Student: The target is a DUF1871 domain-containing protein from Bdellovibrio: MSDQTGYKEVLENLRRYLQHWDPVGVIPNLIKDGHAPSEYDSYAGPLYTLLASGASEEKVEEHLKQCLKYMGLHYVEKRDRAMAKSLHTYFKNSGF

The starting binder is a nanobody, numbered sequentially along its chain: EVQLVESGGGLVQAGGSLRLSCVASGIAVSDYAFAWYRQPPGNERDWVATITLKRIYYADSVKGRFTVSRDNAKNTLYLQMNSLEPEDTATYYCWDEYNDIWGQGTLVTVSS

In silico complex, binder last:
């Protein structure tokens, strides 16, 4: 089993986490209108790189703060800390 | 305490225009993200638009017809609705994304 195959699976799952996170609120309407739910796809690569470097949950949280700032949003502890924890736990359990 | 109060709804003919207001207290509209949602009679709440500190996002069904803006001096968000269609009939809500606070809503009825 190649690392290339595992990488693609992890990246796809990260895209799904980001779609669920959806801090702007656009994803349900994109799906309803028949569009690819791709709003956050450009965030998946940098997130993978961060997680693969062994980043702590706190570092993932700081990374999400930067993403939110780029979108013009503030960090919301209940939503965004939960997402950082989910991402960190997922990646730790993925064997990478 | 954060409160949002929507106003400006009413009955309007198809093709007409209406401006909704969302007056905020306890939060500065200039500093946070807000959204407009609508709930058509007997249906789920639908996203209409989100205004962040960086950009404004619109649902495809309202692009080119609806415009979100801020009036920081009045601490008010606006939804300018043009070229209204019967499908736009709904109760319209503003939402404070940061605190997860909703207004009480204002009813818009578009007659054919």
């Amino acid at each position: 089993m190649s690392d290339q195959t595992g990488y693609k699976e992890v990246l796809e799952n990260l895209r799904r986490y980001l779609q669920h996170w959806d801090p702007v609120g656009v994803i349900p309407n994109l799906i309803k209108d028949g569009h690819a739910p791709s709003e956050y796809d450009s965030y998946a690569g940098p997130l993978y790189t961060l997680l693969a470097s062994g980043a702590s949950e706190e570092k993932v949280e700081e990374h999400l703060k930067q993403c939110l700032k780029y979108m013009g949003l503030h960090y919301v502890e209940k939503r965004d800390r939960a997402m950082a924890k989910s991402l960190h736990t997922y990646f730790k359990n993925s064997g990478f | 305490e954060v409160q949002l109060v929507e106003s400006g709804g009413g009955l309007v003919q198809a093709g007409g225009s209406l401006r909704l207001s969302c007056v905020a207290s306890g939060i500065a509209v200039s500093d946070y993200a807000f959204a407009w949602y609508r709930q058509p009679p007997g249906n789920e709440r639908d996203w209409v638009a989100t205004i962040t500190l960086k950009r404004i996002y619109y649902a495809d069904s309202v692009k080119g017809r609806f415009t979100v803006s801020r009036d920081n001096a009045k601490n008010t968000l606006y939804l300018q609705m043009n070229s209204l269609e019967p499908e736009d009939t709904a109760t319209y809500y503003c939402w404070d994304e940061y605190n997860d606070i909703w207004g009480q809503g204002t009813l818009v009825t578009v007659s054919s």

Where do they meet?

Tutor: The target offers a loop from Asp22 to Gly25, another from Gly72 to Val76, and nearby residues including Val26, Glu39 and Met71. The binder's CDR2 lies against Val24, Val26, Met71 and Gly72, while CDR1 and CDR3 reach His74. All structures and outcomes here are computed, not measured.

Student: What does T50N do in CDR2?

Tutor: Predicted affinity is about unchanged, so the starting design stays. Like threonine, asparagine hydrogen bonds to the target's Val24 backbone, but it rests against Val26 instead of Val24. The binder gains contacts with the target's Glu39, while its Trp47 loses Val26.

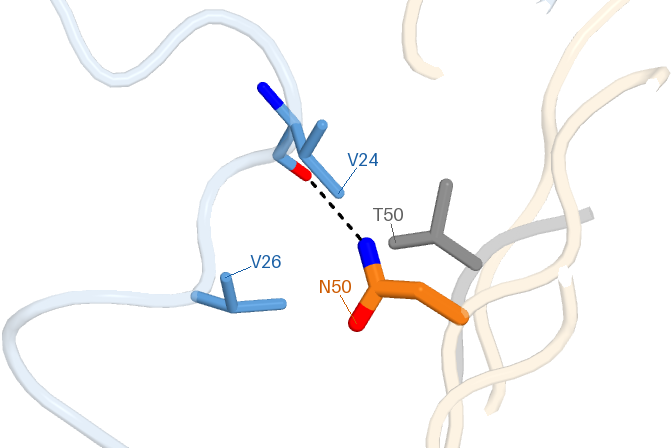
T50N beside the target's Val24 and Val26, with the old side chain gray, the new one orange and target residues blue. Each close-up shows one of several predicted models, with close polar atoms joined by dashes; the text goes by what most predictions agree on, which may be fewer bonds.

Student: And L53A+R55K, also in CDR2?

Tutor: This variant is predicted to bind better and becomes the best design so far. Ala53 keeps leucine's backbone hydrogen bond to the target's Gly72, which needs no large side chain. Lys55 trades arginine's hydrogen bond to the target's Tyr70 backbone for a salt bridge with Glu39. The binder's Tyr57 also engages Glu39, though Thr50 loses its hold on Val24. Neither mutation can be credited separately.

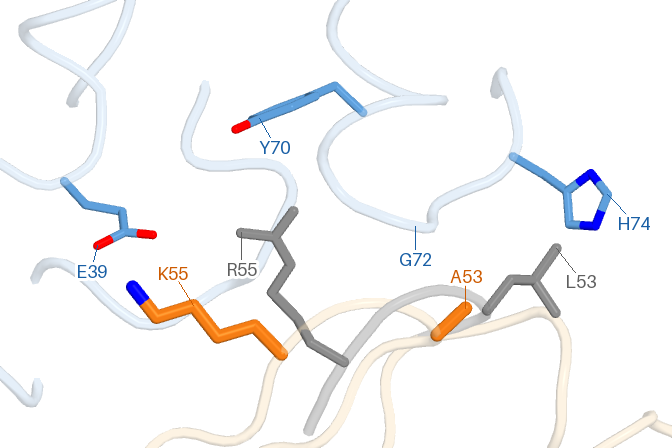
L53A+R55K with the target's Glu39, Tyr70, Gly72 and His74.

Student: With those carried forward, what about T52S in the same loop?

Tutor: Predicted affinity is much lower. Thr52 hydrogen bonds to the target's Met71 backbone and leans on Leu73, whereas serine only grazes both. The bond from the binder's Ala53 to Gly72 also disappears. Serine still has a hydroxyl, so threonine's methyl group probably helps hold it in position.

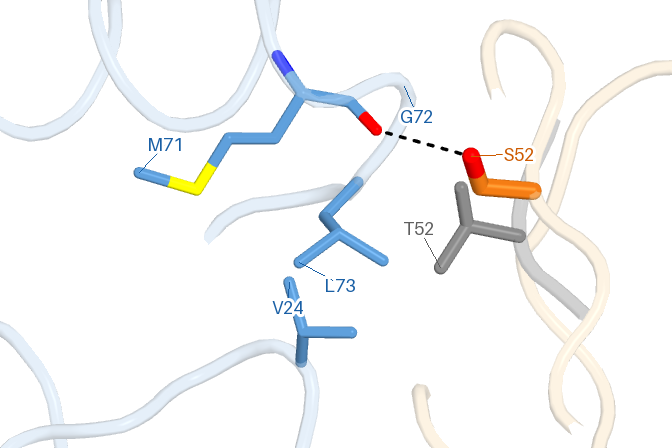
T52S near the target's Val24, Met71, Gly72 and Leu73.

Student: How does T52L fare?

Tutor: It is predicted to bind far worse. Leucine touches the target's Val24 and Leu73 but has no hydroxyl for Met71. The binder's Ala53 loses Gly72 and Lys54 loses Met71, suggesting that nonpolar bulk cannot replace the hydrogen bonds along this loop.

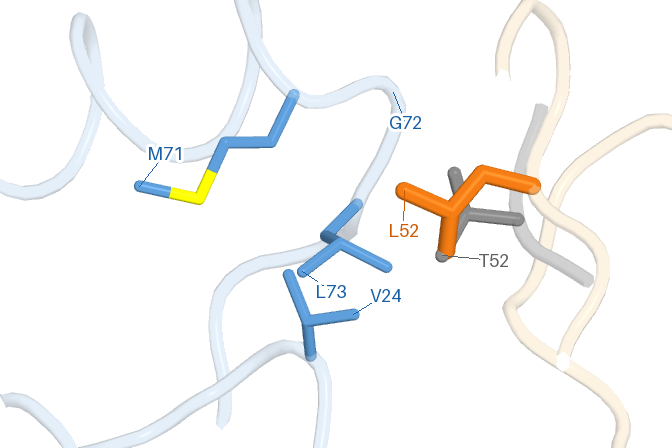
T52L among the target's Val24, Met71, Gly72 and Leu73.

Student: What about K54L, further along CDR2?

Tutor: Predicted affinity falls sharply. Lys54 lies against the target's Met71 and Gly72, but the leucine variant cannot be placed reliably, so its contacts are unknown. A flexible, unbranched chain may suit this surface better than a branched one.

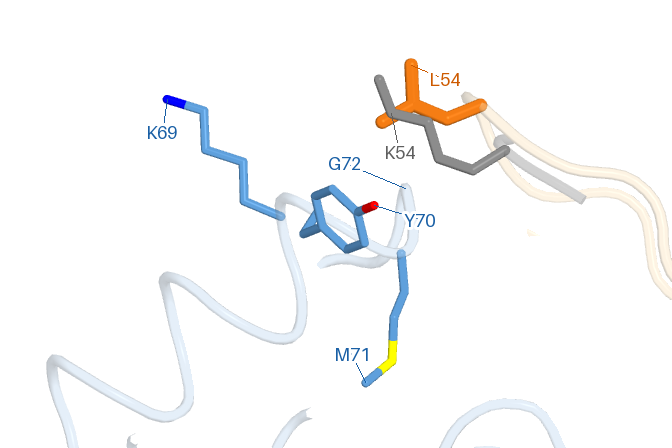
K54L beside the target's Lys69, Tyr70, Met71 and Gly72.

Student: What happens with T52I+Y98L, in CDR2 and CDR3?

Tutor: The pair is predicted to bind much worse, with no trustworthy arrangement of the complex. Isoleucine keeps threonine's branching but lacks the hydroxyl that bonds to the target's Met71, and leucine replaces a ring resting on the target's Val76. Either mutation could be responsible.

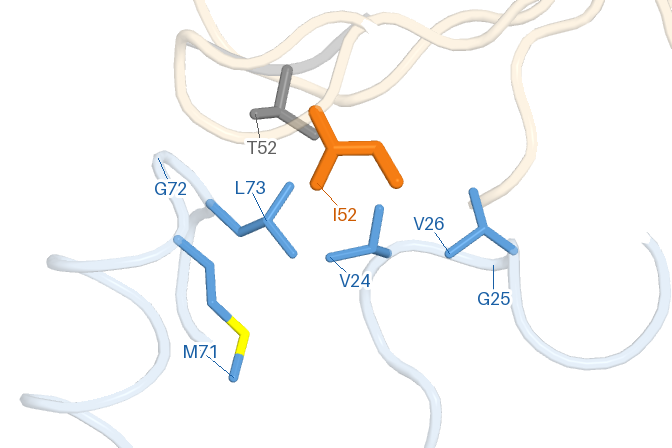
T52I, overlaid on the earlier design's pose, with the target's Val24 to Val26 and Met71 to Leu73.

Student: And K55Y?

Tutor: Its predicted affinity is far lower. Tyrosine settles against the target's Met71 and gives up lysine's salt bridge with Glu39. The binder's Lys54 loses Met71 and Tyr57 loses Glu39, although Thr50 regains Val24. The ring may be displacing its neighbours, so the loss need not come from charge alone.

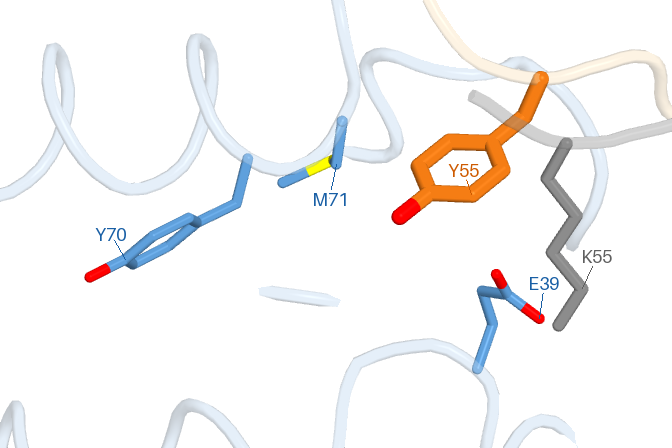
K55Y with the target's Glu39, Tyr70 and Met71.

Student: What does E97I do in CDR3?

Tutor: The variant is predicted to bind far worse, and its placement is uncertain. Glu97 forms a salt bridge with the target's Arg79 in the starting design, but in the best design so far it only brushes Pro23, Val24 and Gly25. Such light contacts do not explain the drop.

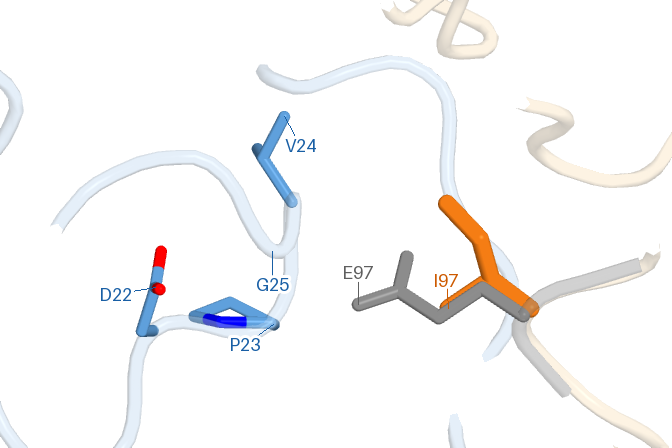
E97I, overlaid on the earlier design's pose, near the target's Asp22 to Gly25.

Student: How about Y32W+T52P, in CDR1 and CDR2?

Tutor: Predicted affinity is lower. Tryptophan keeps tyrosine's contact with the target's His74 and adds Val76. Proline touches the target's Val24 but gives up threonine's contacts with Met71 and Leu73, and the bond from the binder's Ala53 to Gly72 goes too. That resembles the other losses at position 52, though the two mutations cannot be separated.

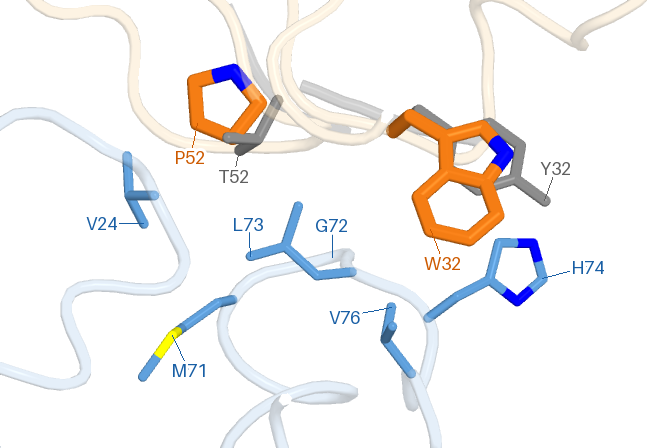
Y32W+T52P with the target's Val24, Met71 to His74, and Val76.

Student: What does T50N do now, alongside Ala53 and Lys55?

Tutor: Here it is predicted to bind better, and it joins the best design so far. In this background Thr50 touches the target's Val26 but has lost its hydrogen bond to the Val24 backbone. Asparagine's longer side chain restores that bond while keeping Val26, and the binder's Thr52 gains contact with Val24. In the starting design the bond is already present, which may be why the same mutation makes little difference there.

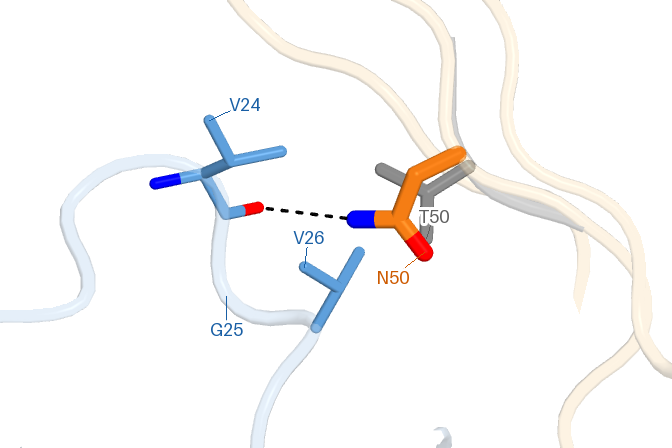
T50N beside the target's Val24, Gly25 and Val26.

Student: And T52S with Asn50 in place?

Tutor: Predicted affinity is again much lower. Threonine contacts the target's Val24, Met71 and Leu73, while serine merely skims the latter two. The binder's Ala53 loses its bond to Gly72, Lys54 slips off Gly72, and Trp47 leaves the target's Leu30. The methyl group appears to matter in both backgrounds.

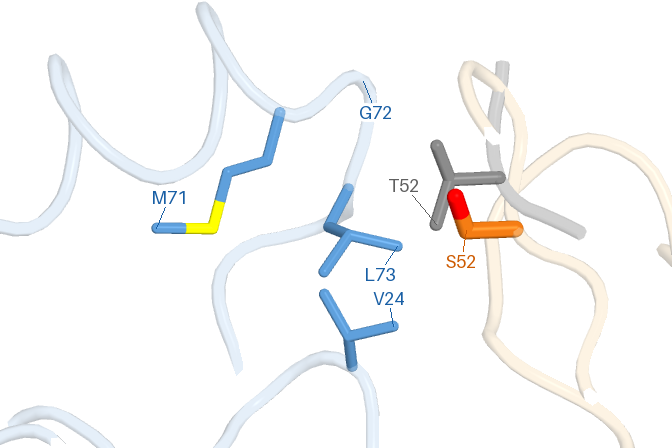
T52S with the target's Val24, Met71, Gly72 and Leu73.

Student: What about K54S+Y57R, both in CDR2?

Tutor: This variant is predicted to bind far worse and has no dependable docked position. Serine shortens the chain lying along the target's Met71 and Gly72. Arginine could in principle pair with the target's Glu39, but it replaces a tyrosine that both hydrogen bonds there and covers Val24 and Val26. Which change matters more is unclear.

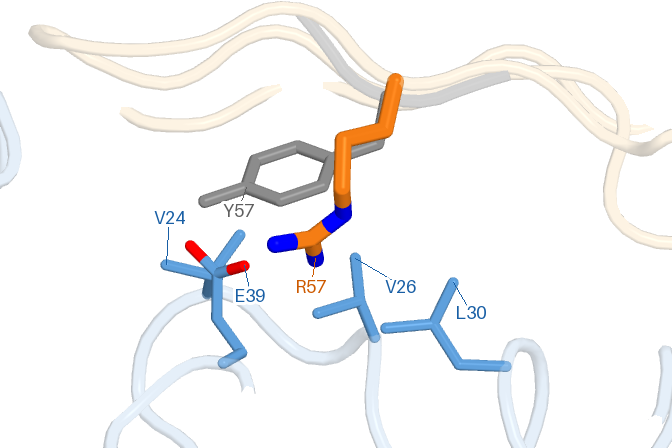
Y57R, overlaid on the earlier design's pose, with the target's Val24, Val26, Leu30 and Glu39.

Student: And N50G+Y57M?

Tutor: Predicted affinity drops steeply, and the binding geometry is unresolved. Glycine removes the amide that bonds to the target's Val24 backbone. Methionine is nonpolar enough for the valines but lacks tyrosine's hydroxyl for Glu39. Both losses are plausible causes, and neither is isolated.

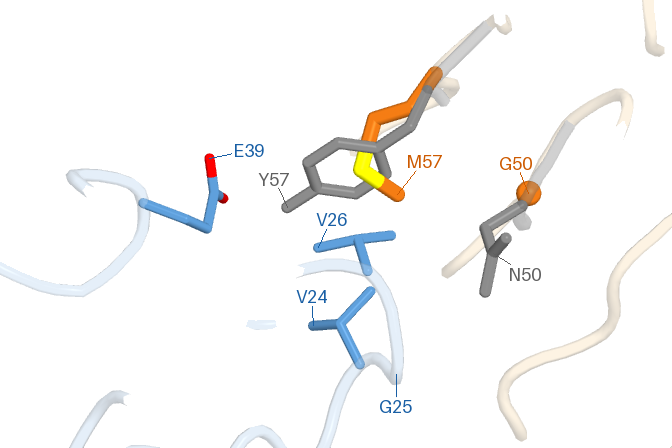
N50G+Y57M, overlaid on the earlier design's pose, with the target's Val24 to Val26 and Glu39.

Student: How does A33M fare in CDR1?

Tutor: It is predicted to bind worse. The binder's Ala33 only grazes the target's Leu73, and methionine does little more, brushing Val24 and Leu73. Elsewhere, the binder's Asn50 gains a bond to Gly25 and Lys55 reaches Met71, while Trp47 loses Leu30. These mixed changes offer no clear explanation.

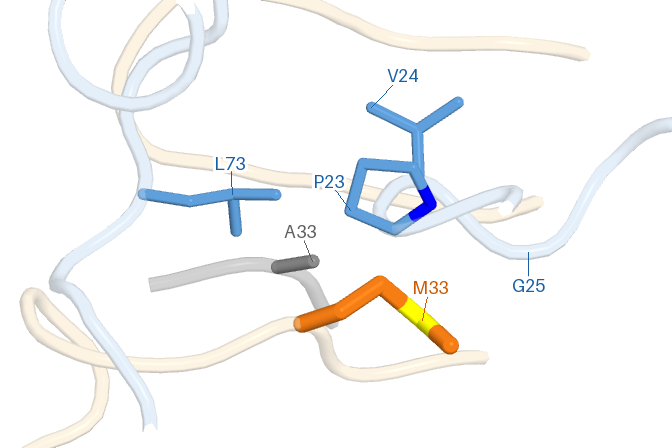
A33M near the target's Pro23, Val24, Gly25 and Leu73.

Student: What about N50D?

Tutor: Predicted affinity is far lower, and no reliable complex emerges. Aspartate is about the size of asparagine, but its side chain normally cannot donate a hydrogen bond. It would probably lose the link to the target's Val24 backbone and put a negative charge beside nonpolar Val26.

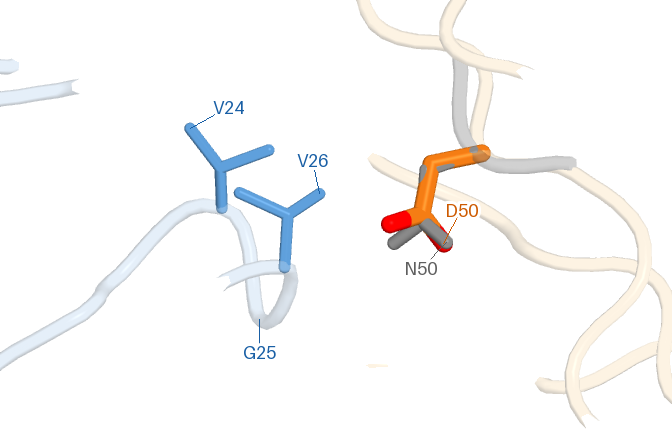
N50D beside the target's Val24, Gly25 and Val26.

Student: And E97Y?

Tutor: Predicted affinity is higher, so the mutation is kept. Glutamate has only glancing contact with the target's Pro23, Val24 and Arg79. Tyrosine lies across Pro23, Val24 and Gly25 and hydrogen bonds to the Asp22 backbone. Given the isoleucine result, ring shape and a polar tip probably matter more than simply removing charge. The binder's Asn50 adds a bond to the Gly25 backbone, while Lys55 trades its Glu39 salt bridge for contact with Met71, so that bridge appears dispensable.

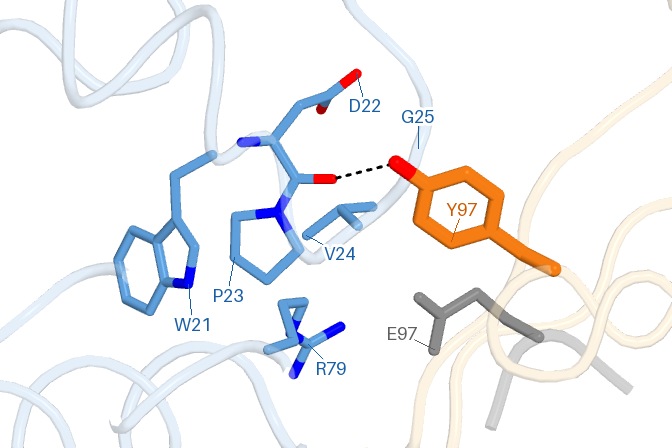
E97Y with the target's Trp21 to Gly25 and Arg79.

Student: Which design is best overall?

Tutor: The one carrying T50N+L53A+R55K+E97Y, which is predicted to bind far better than the start and has a confidently modelled interface: EVQLVESGGGLVQAGGSLRLSCVASGIAVSDYAFAWYRQPPGNERDWVANITAKKIYYADSVKGRFTVSRDNAKNTLYLQMNSLEPEDTATYYCWDYYNDIWGQGTLVTVSS

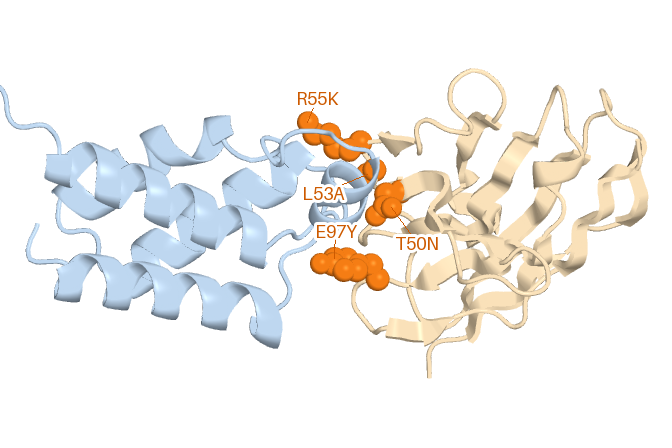
The final complex, with the target pale blue, the binder pale orange and side chains that differ from the start as orange spheres.

Student: So what does this target want from a binder?

Tutor: The predictions favor hydrogen bonds to the exposed backbone of its two loops, with close nonpolar contact around them. On one loop, the binder's Asn50 offers a neutral amide to Val24 and Gly25, and Tyr97 supplies a ring and a bond to Asp22. Along the other, Thr52 seems to need both its hydroxyl and its methyl at Met71 and Leu73, while a small Ala53 suffices for the backbone bond to Gly72.

They also favor flexible lysines at binder positions 54 and 55 beside the target's Met71. Tyr57 bridges the target's valines and Glu39, though it is only ever replaced in paired mutations. The predictions argue against any tested replacement of Thr52, and against aspartate at 50, leucine at 54, tyrosine at 55, isoleucine at 97 and methionine at 33. Extra hydrophobicity alone is not favored here.